# Reshaping a nanobody's interface with FlgN

The target was the flagellar protein FlgN from Cellvibrio, or possibly one domain of it. The site was a largely helical surface on which leucines and a phenylalanine lay among glutamines and charged side chains.

Target sequence: MTGSGHISRAQQLVQVAARDIEQDCTDYQCLQGLMQSLYEQLLLRNCEQIELLNQQILVLIDFISTRATRRRKILAAFAIPAAAGNQGIINLLCTLPDSAQLLARWSQLEGFVSETKALNERNGKLLAMHNEIIQQILGGQQAEQVYSPQYY

Starting nanobody (VHH): QVQLVESGGGVVQPGRSLRLSCAASGSVSSILIMGWYRQAPGKQRELVASIIIYYGFPNYADSVKGRFTISRDNSKNTMYLQMNSLKPEDTAVYYCYALRKYSPYTSNPKGNQYWGQGTQVTVSS

This is the structural model for those sequences.
């Protein structure tokens, strides 16, 4: 039975985008915590714990990537070109009655993403330093392939 | 703030089972991840099992897969670790862990991690 809350397809797509932004904010906060834990295990060189944390990190990245793909499709449905980048979602949110709240939440997400990127880069630099030391001691070059700092 | 209280530790023979509980209180609606760490004498604290609250997906260290199960009681803010087929190498202090949403004025994610005081598990004949 349909009720008084029946909404258009355009409104349904925007509601999905808003829920996705909220879930991304949560997932990036989880990811930050996991990346800090990963940093601690990298300092300890505990390979089993590093691998365990990476498994959980990859699960979150997969969900985030799925929502990013969905966001691009939603923007395309509103004729917003991929070349618009982050400005594309801002332009979409600006057209909505609750735009101030939605834009504030998007701005929070941008902050979380930037912080997560910095944590990932720190972890990657630490891994590279360890590989250089390993290469100096062992003379092997394959050690650089053991861990990827490119999880985003 | 979040407070975590563990219970259920004890001394058991190899092959037996124990069930650990972790009761969470305070700002529990903000908890994103819960889990169990353990620390044996002279060893580093290690993650045993964790669960991302929203997705309900558990993650386990290889050494405990198939023997340990992490779970939550719906609406009770209590996490459990069912430990079956216990081995002497499982002897450790077990700590409950939680990650909560951080304050909007902090950039340090470590500040949102909470730990219980630990419960001793001893597996010996």
């Amino acid at each position: 039975m349909t009720g008084s809350g029946h909404i258009s397809r355009a409104q349904q797509l925007v509601q999905v985008a808003a829920r996705d932004i909220e879930q991304d904010c949560t997932d990036y906060q989880c990811l930050q915590g996991l990346m800090q834990s990963l940093y601690e295990q990298l300092l300890l060189r505990n390979c089993e714990q590093i691998e365990l944390l990476n498994q959980q990190i990859l699960v979150l990245i997969d969900f985030i990537s799925t929502r990013a793909t969905r966001r691009r499709k939603i923007l395309a449905a509103f004729a917003i070109p991929a070349a618009a980048g982050n400005q594309g979602i801002i332009n979409l949110l600006c057209t909505l009655p609750d735009s101030a709240q939605l834009l504030a939440r998007w701005s929070q997400l941008e902050g979380f993403v930037s912080e997560t990127k910095a944590l990932n880069e720190r972890n990657g630099k630490l891994l590279a330093m360890h590989n250089e030391i390993i290469q100096q001691i062992l003379g092997g070059q394959q050690a650089e392939q053991v861990y990827s700092p490119q999880y985003y | 703030q979040v407070q975590l209280v563990e219970s259920g530790g004890g001394v058991v023979q190899p092959g037996r089972s124990l069930r650990l509980s972790c009761a969470a209180s305070g700002s529990v609606s903000s908890i994103l991840i819960m889990g169990w760490y353990r620390q044996a004498p002279g060893k580093q604290r290690e993650l045993v099992a964790s669960i991302i609250i929203y997705y309900g997906f558990p993650n386990y260290a290889d050494s405990v897969k198939g023997r340990f199960t992490i779970s939550r009681d719906n609406s009770k803010n209590t996490m459990y670790l069912q430990m079956n087929s216990l081995k002497p190498e499982d002897t450790a202090v077990y700590y409950c862990y939680a990650l909560r949403k951080y304050s909007p004025y902090t950039s340090n994610p470590k500040g949102n991690q909470y730990w219980g005081q630990g419960t001793q598990v001893t597996v010996s004949s």

Residues are numbered sequentially along each chain, not by an antibody scheme. At the start, the binder's CDR1 rested on target Gln29, Cys30 and Leu34, while CDR2 covered a patch that included Asp27, Gln56, Leu60, Phe63 and Arg67. CDR3 met target Gln29 and Gly33, and the framework reached Leu44, Gln49 and Leu52.

Structures and outcomes alike were computed, with a model's score judging each mutant in place of an experiment. Each mutant was made from, and compared with, the best design so far, called the baseline.

## 1. P109T

With P109T in CDR3, predicted binding was stronger. Binder Pro109 had made no lasting contact, and threonine only grazed target Gln36, while binder Ile52 drew away from target Gln56. These contacts hardly explain the gain, although removing proline's rigid ring may have let the loop settle differently. The swap entered the baseline.

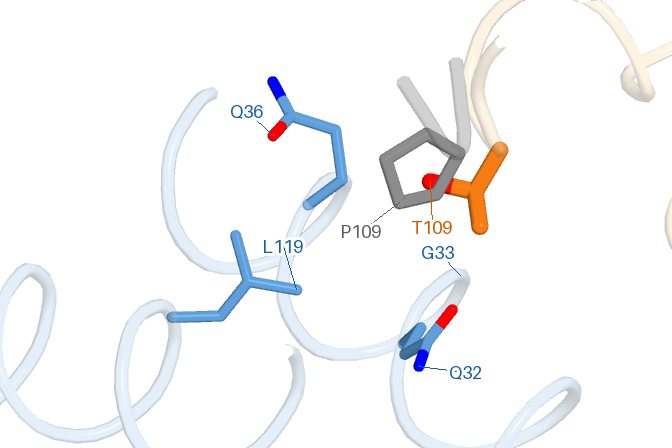
P109T, with the old side chain in gray, the new one in orange, and target Gln32, Gly33, Gln36 and Leu119 in blue. Only one of the repeated predictions is pictured each time, with dashes for its possible hydrogen bonds; some don't hold up in repeat predictions, and the text doesn't count them.

## 2. F57Y

The CDR2 swap F57Y left predicted affinity about the same. Binder Phe57 had lain against target Val59 and Phe63, whereas tyrosine, which adds a hydroxyl to the ring, found no consistent partner. Binder Ile52 replaced Asn59 in packing against target Gln56. The ring's contacts appeared dispensable here, and the baseline stood.

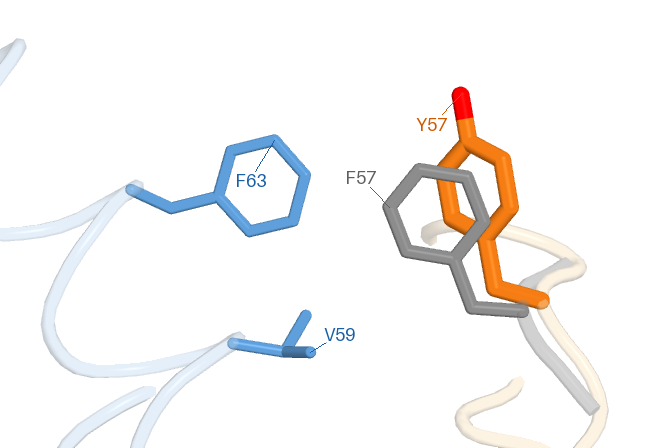
F57Y beside target Val59 and Phe63.

## 3. Y54L and N59V

Pairing Y54L with N59V in CDR2 made little difference to the score. Binder Tyr54 had rested on target Gln23, while leucine merely brushed Gln23 and Asp27. Valine, lacking the amide of binder Asn59, lost the hydrogen bond to the backbone of target Leu52 and the packing there, but still touched Gln56.

Elsewhere, binder Ile52 regained target Gln56, and binder Asp62 formed a backbone hydrogen bond with target Glu48. Gains and losses may have cancelled. Neither swap was kept.

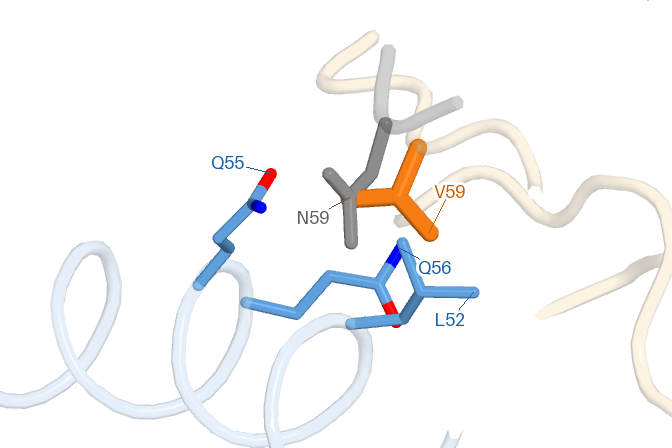
N59V with target Leu52, Gln55 and Gln56.

## 4. F57Y and Q113H

Combining F57Y with the CDR3 swap Q113H increased predicted affinity. Binder Gln113 had only skimmed target Ser37, but histidine settled against Gly33, where the absence of a side chain can leave room for a flat ring. Binder Tyr57 kept target Val59 and gave up Phe63. Binder Ile52, Leu99 and Tyr102 added packing against target Gln56, Cys30 and Gln29, respectively.

Since F57Y alone had been neutral on this baseline, His113 probably supplied the gain, by itself or in concert with the tyrosine. Both swaps were carried forward.

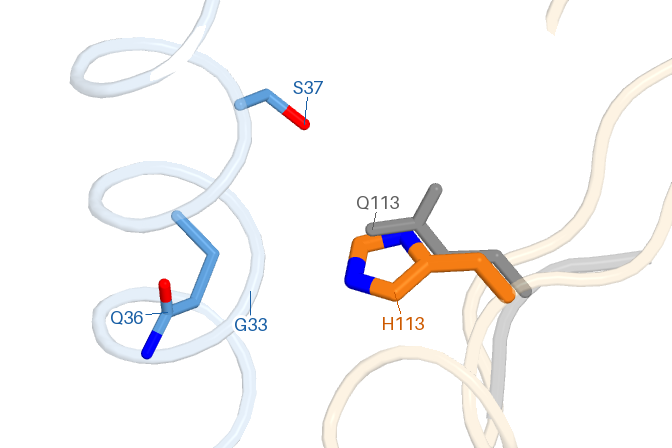
Q113H near target Gly33, Gln36 and Ser37.

## 5. K101R

K101R in CDR3 produced a large predicted loss. Binder Lys101 had lightly touched target Thr26 and Gln29, and arginine formed a hydrogen bond to Thr26. However, the nanobody shifted on the target, and binder Asn59 and Tyr102 lost their packing against target Leu52 and Gln29, respectively.

Arginine keeps lysine's charge but ends in a broader group, which this loop may have been unable to fit without moving. The swap was set aside.

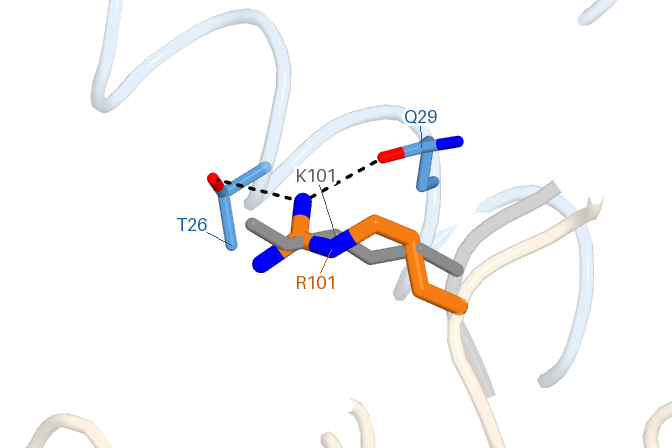
K101R facing target Thr26 and Gln29.

## 6. G111V

Predicted binding was essentially unchanged by G111V in CDR3. Neither glycine nor valine held a contact at this position. Binder His113 gained a hydrogen bond to target Gln36, while binder Tyr102 lost its packing and backbone hydrogen bond with target Gln29. This looked like an even trade, and the baseline stayed.

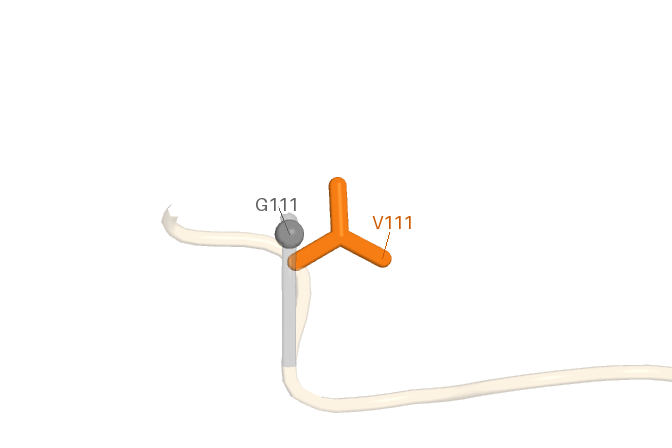
G111V, with no target residue near enough to be drawn.

## 7. K101R and G111V

The mutant carrying both K101R and G111V was far inferior by the score. Binder Arg101 only grazed target Thr26 and Gln29, as lysine had, and Val111 had no stable partner. The nanobody again moved, and its Tyr55 came off target Leu60. Valine evidently did not offset the cost of arginine in this setting, so the pair was dropped.

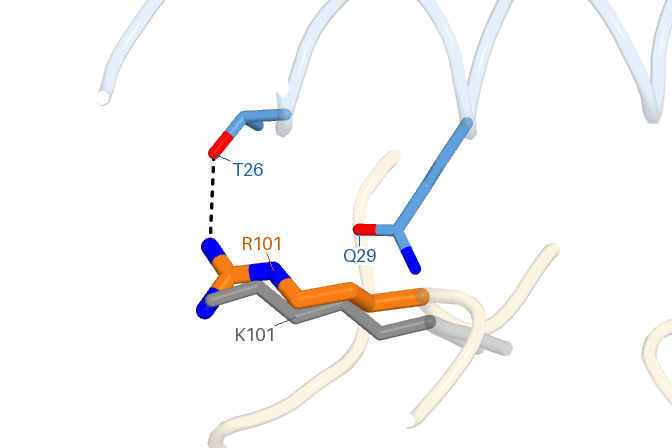
K101R in the double mutant, with target Thr26 and Gln29.

## 8. G56D and G111V

G56D in CDR2, together with G111V, gave a predicted gain. Binder Val111 now nestled against target Gln29 and Gln32 and made a backbone hydrogen bond with Gln32, where glycine had offered no contact. A small hydrophobic group can suit such a spot because glutamine has a nonpolar stem beneath its amide. Binder His113 also bonded to target Gln36, as it had with G111V alone.

Binder Asp56, like the glycine before it, made no persistent contact. Because G111V alone had been neutral, aspartate seemed to matter indirectly, perhaps by altering CDR2's shape, but the contacts do not show how. Both swaps joined the baseline.

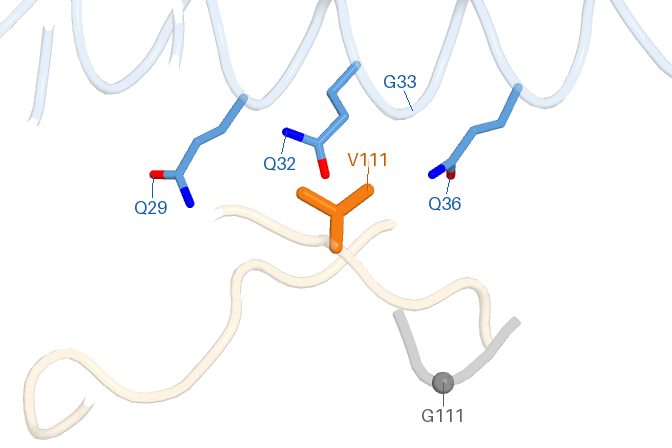
G111V with target Gln29, Gln32, Gly33 and Gln36, the old binder overlaid on the new pose.

## 9. S50G and Y57M

Predicted binding became far weaker with S50G and Y57M in CDR2. In the baseline, binder Ser50 hydrogen-bonded to target Gln56 and binder Tyr57 leaned on target Val59. The mutant could not be placed reliably, so its contacts were unknown.

Glycine removed a bonding hydroxyl and methionine replaced a rigid ring with a flexible chain. Either or both could have been responsible, and neither was retained.

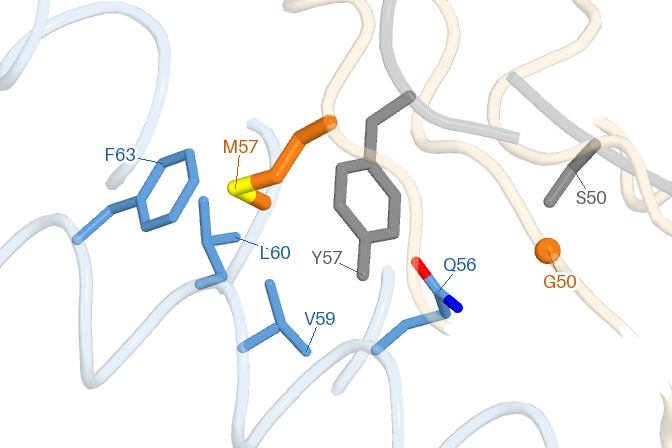
S50G and Y57M with target Gln56, Val59, Leu60 and Phe63.

## 10. Y97L and V111S

The CDR3 swaps Y97L and V111S sharply decreased predicted affinity. Leucine lost the faint touch of binder Tyr97 on target Ser37, and the smaller, polar serine kept none of valine's contacts with target Gln29 and Gln32. The nanobody changed position, parting its Glu46 from target Gln49 and its His113 from target Gly33 and Gln36.

The disruption thus spread beyond the swapped residues, though the blame could not be divided between them. The baseline was unchanged.

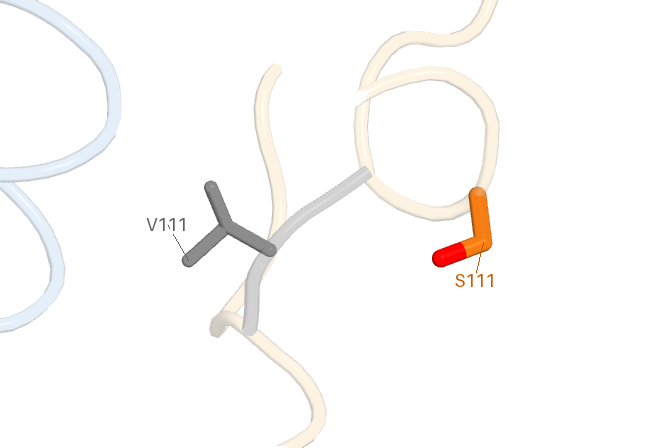
V111S, with the old binder overlaid on the new pose and no target residue close enough to show.

## 11. Y54S and K101R

With Y54S in CDR2 and K101R in CDR3, the mutant was superior by the score. Binder Ser54 exchanged tyrosine's packing on target Gln23 for a hydrogen bond. Where lysine had just brushed target Gln29, binder Arg101 packed against and hydrogen-bonded to both Thr26 and Gln29, despite the nearby positive charge of target Arg105. Binder Pro104, Thr106 and Thr109 gained backbone hydrogen bonds with target Arg105, Gln108 and Gln29, respectively.

Arginine's guanidinium group can donate hydrogen bonds in several directions, yet the same swap had been very costly in mutants 5 and 7. Those lacked Ser54 and Asp56, so one or both may have allowed a fit that suited it. Y54S was never tested alone, and the two swaps were adopted together.

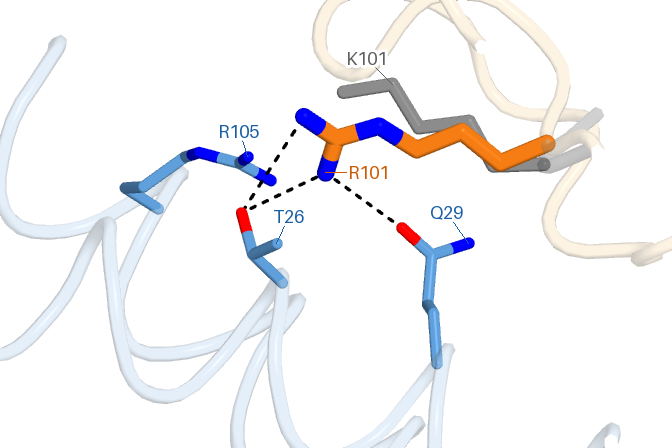
K101R among target Thr26, Gln29 and Arg105.

## 12. I33Y and N59S

I33Y in CDR1 and N59S in CDR2 brought no clear predicted gain or loss. Binder Tyr33 preserved isoleucine's contacts with target Cys30 and Leu34 and reached Gln56, adding packing and a hydrogen bond. The shorter binder Ser59 still touched target Gln56 but lost asparagine's bond to the Leu52 backbone, and binder Tyr55 left target Gln23. The changes may have balanced out, and neither swap was kept.

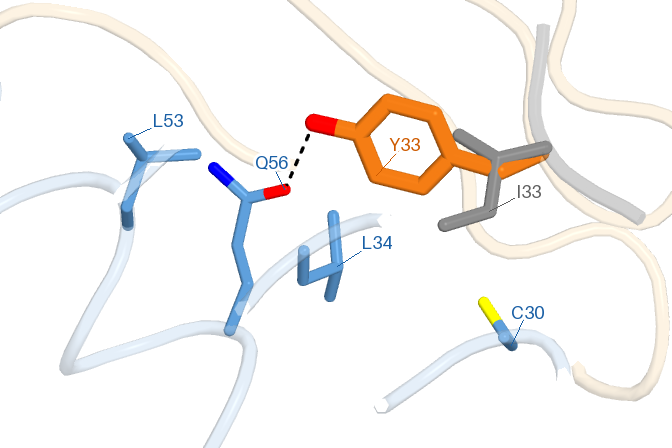
I33Y with target Cys30, Leu34, Leu53 and Gln56.

## 13. Y55S and T109P

Y55S in CDR2, paired with the CDR3 reversion T109P, made predicted binding much weaker. Binder Tyr55 had packed against target Gln23, Asp27 and Phe63 and hydrogen-bonded to Asp27 and Arg67. Binder Thr109 had by now come to rest on target Phe112, with a backbone hydrogen bond to Gln29.

No trustworthy arrangement emerged for the mutant. Serine was probably too short to span tyrosine's partners, and proline may have constrained CDR3, but the effects could not be separated. Both swaps were discarded.

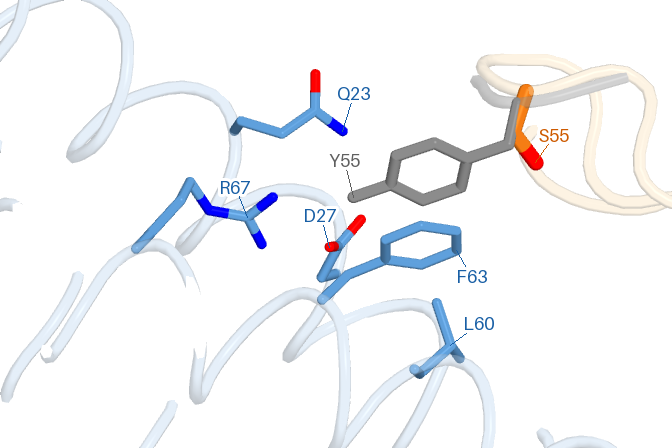
Y55S with target Gln23, Asp27, Leu60, Phe63 and Arg67, the mutant overlaid on the earlier design's pose.

## 14. Y55I and R101K

Y55I and the reversion R101K led to a large decrease in predicted affinity. Binder Ile55 still met target Phe63 but lost Gln23 and, having no hydroxyl, the bonds to Asp27 and Arg67. Binder Lys101 only skimmed target Gln29, and the backbone hydrogen bonds of binder Pro104, Thr106 and Thr109 disappeared.

A new bond from binder Ser54 to target Asp27 apparently could not make up for the polar contacts lost in both loops. The baseline kept Tyr55 and Arg101.

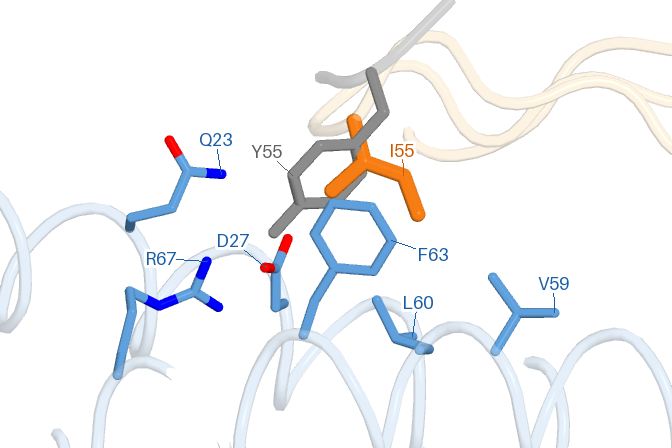
Y55I amid target Gln23, Asp27, Val59, Leu60, Phe63 and Arg67.

## 15. I52L

The CDR2 mutant I52L was roughly level with the baseline by the score. Leucine kept the contact of binder Ile52 with target Leu60 and added one with Gln56. The two side chains are equally sized and hydrophobic, and either seemed adequate here. Isoleucine stayed.

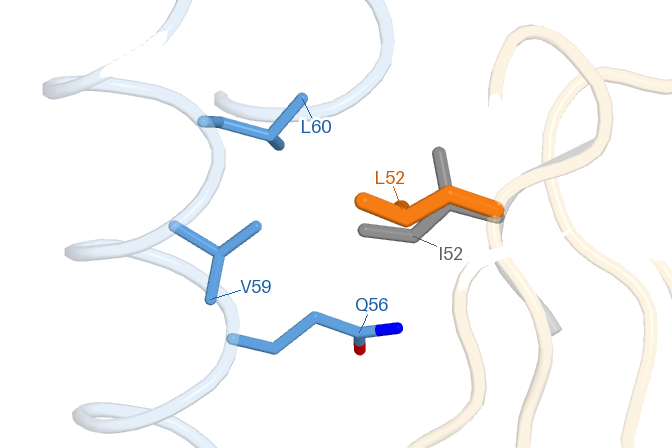
I52L next to target Gln56, Val59 and Leu60.

## 16. Y97T

Y97T in CDR3 weakened predicted binding. Binder Tyr97 had scarcely reached target Ser37, and threonine had no regular contact. Farther away, binder Arg101 lost its packing on target Thr26, binder Pro104 and Thr109 lost their backbone hydrogen bonds, and binder Glu46 approached the similarly charged target Glu48.

Together with mutant 10, this suggested that the large ring supported the loop's shape. The swap was not adopted.

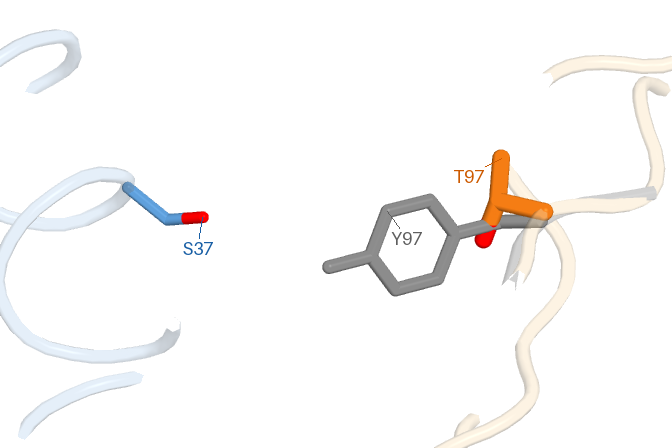
Y97T near target Ser37.

## The resulting design

The best design was mutant 11, which carried Y54S, G56D, F57Y, K101R, P109T, G111V and Q113H. Its predicted binding was far stronger than that of the starting nanobody, and its interface was modelled with confidence.

Final sequence: QVQLVESGGGVVQPGRSLRLSCAASGSVSSILIMGWYRQAPGKQRELVASIIISYDYPNYADSVKGRFTISRDNSKNTMYLQMNSLKPEDTAVYYCYALRRYSPYTSNTKVNHYWGQGTQVTVSS

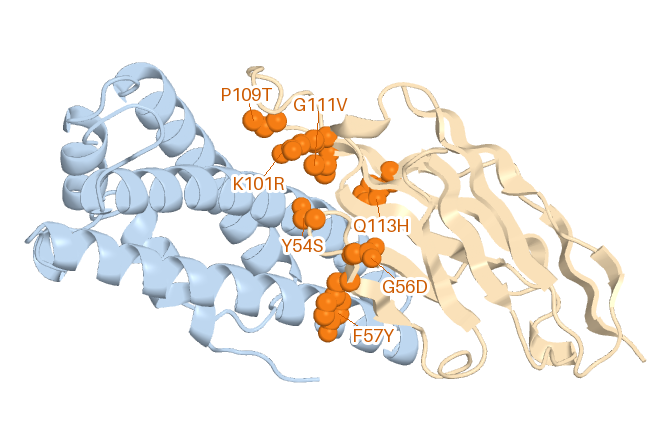
The final complex, with the target in pale blue, the binder in pale orange and the side chains that differ from the start as orange spheres.

## What this target wants from a binder

In CDR2, the predictions favored a tyrosine at binder position 55, able to pack against target Phe63 while bonding to Asp27 and Arg67. Around it, the best design used small hydroxyl side chains at 50 and 54 for target Gln56 and Gln23, an aliphatic residue at 52 for Leu60, and an aspartate at 56 whose role seemed indirect. Binder Leu32 and Ile33 gave hydrophobic cover to target Cys30, and framework Leu47 did the same for target Leu52. Binder positions 33, 52 and 59 tolerated alternatives, and 57 accepted phenylalanine or tyrosine.

In CDR3, the predictions favored threonine over proline at 109, a compact hydrophobic valine at 111 against target Gln29 and Gln32, and histidine at 113 by target Gly33 and Gln36. Arginine at 101 suited target Thr26 and Gln29, but was favored only when binder Ser54 and Asp56 were also present.

The predictions argued against introducing that arginine without those partners, and against shrinking binder Tyr97, however slight its direct contact. They also disfavored every mutant that removed binder Ser50, Tyr55 or Val111, although each of those losses came with a second swap.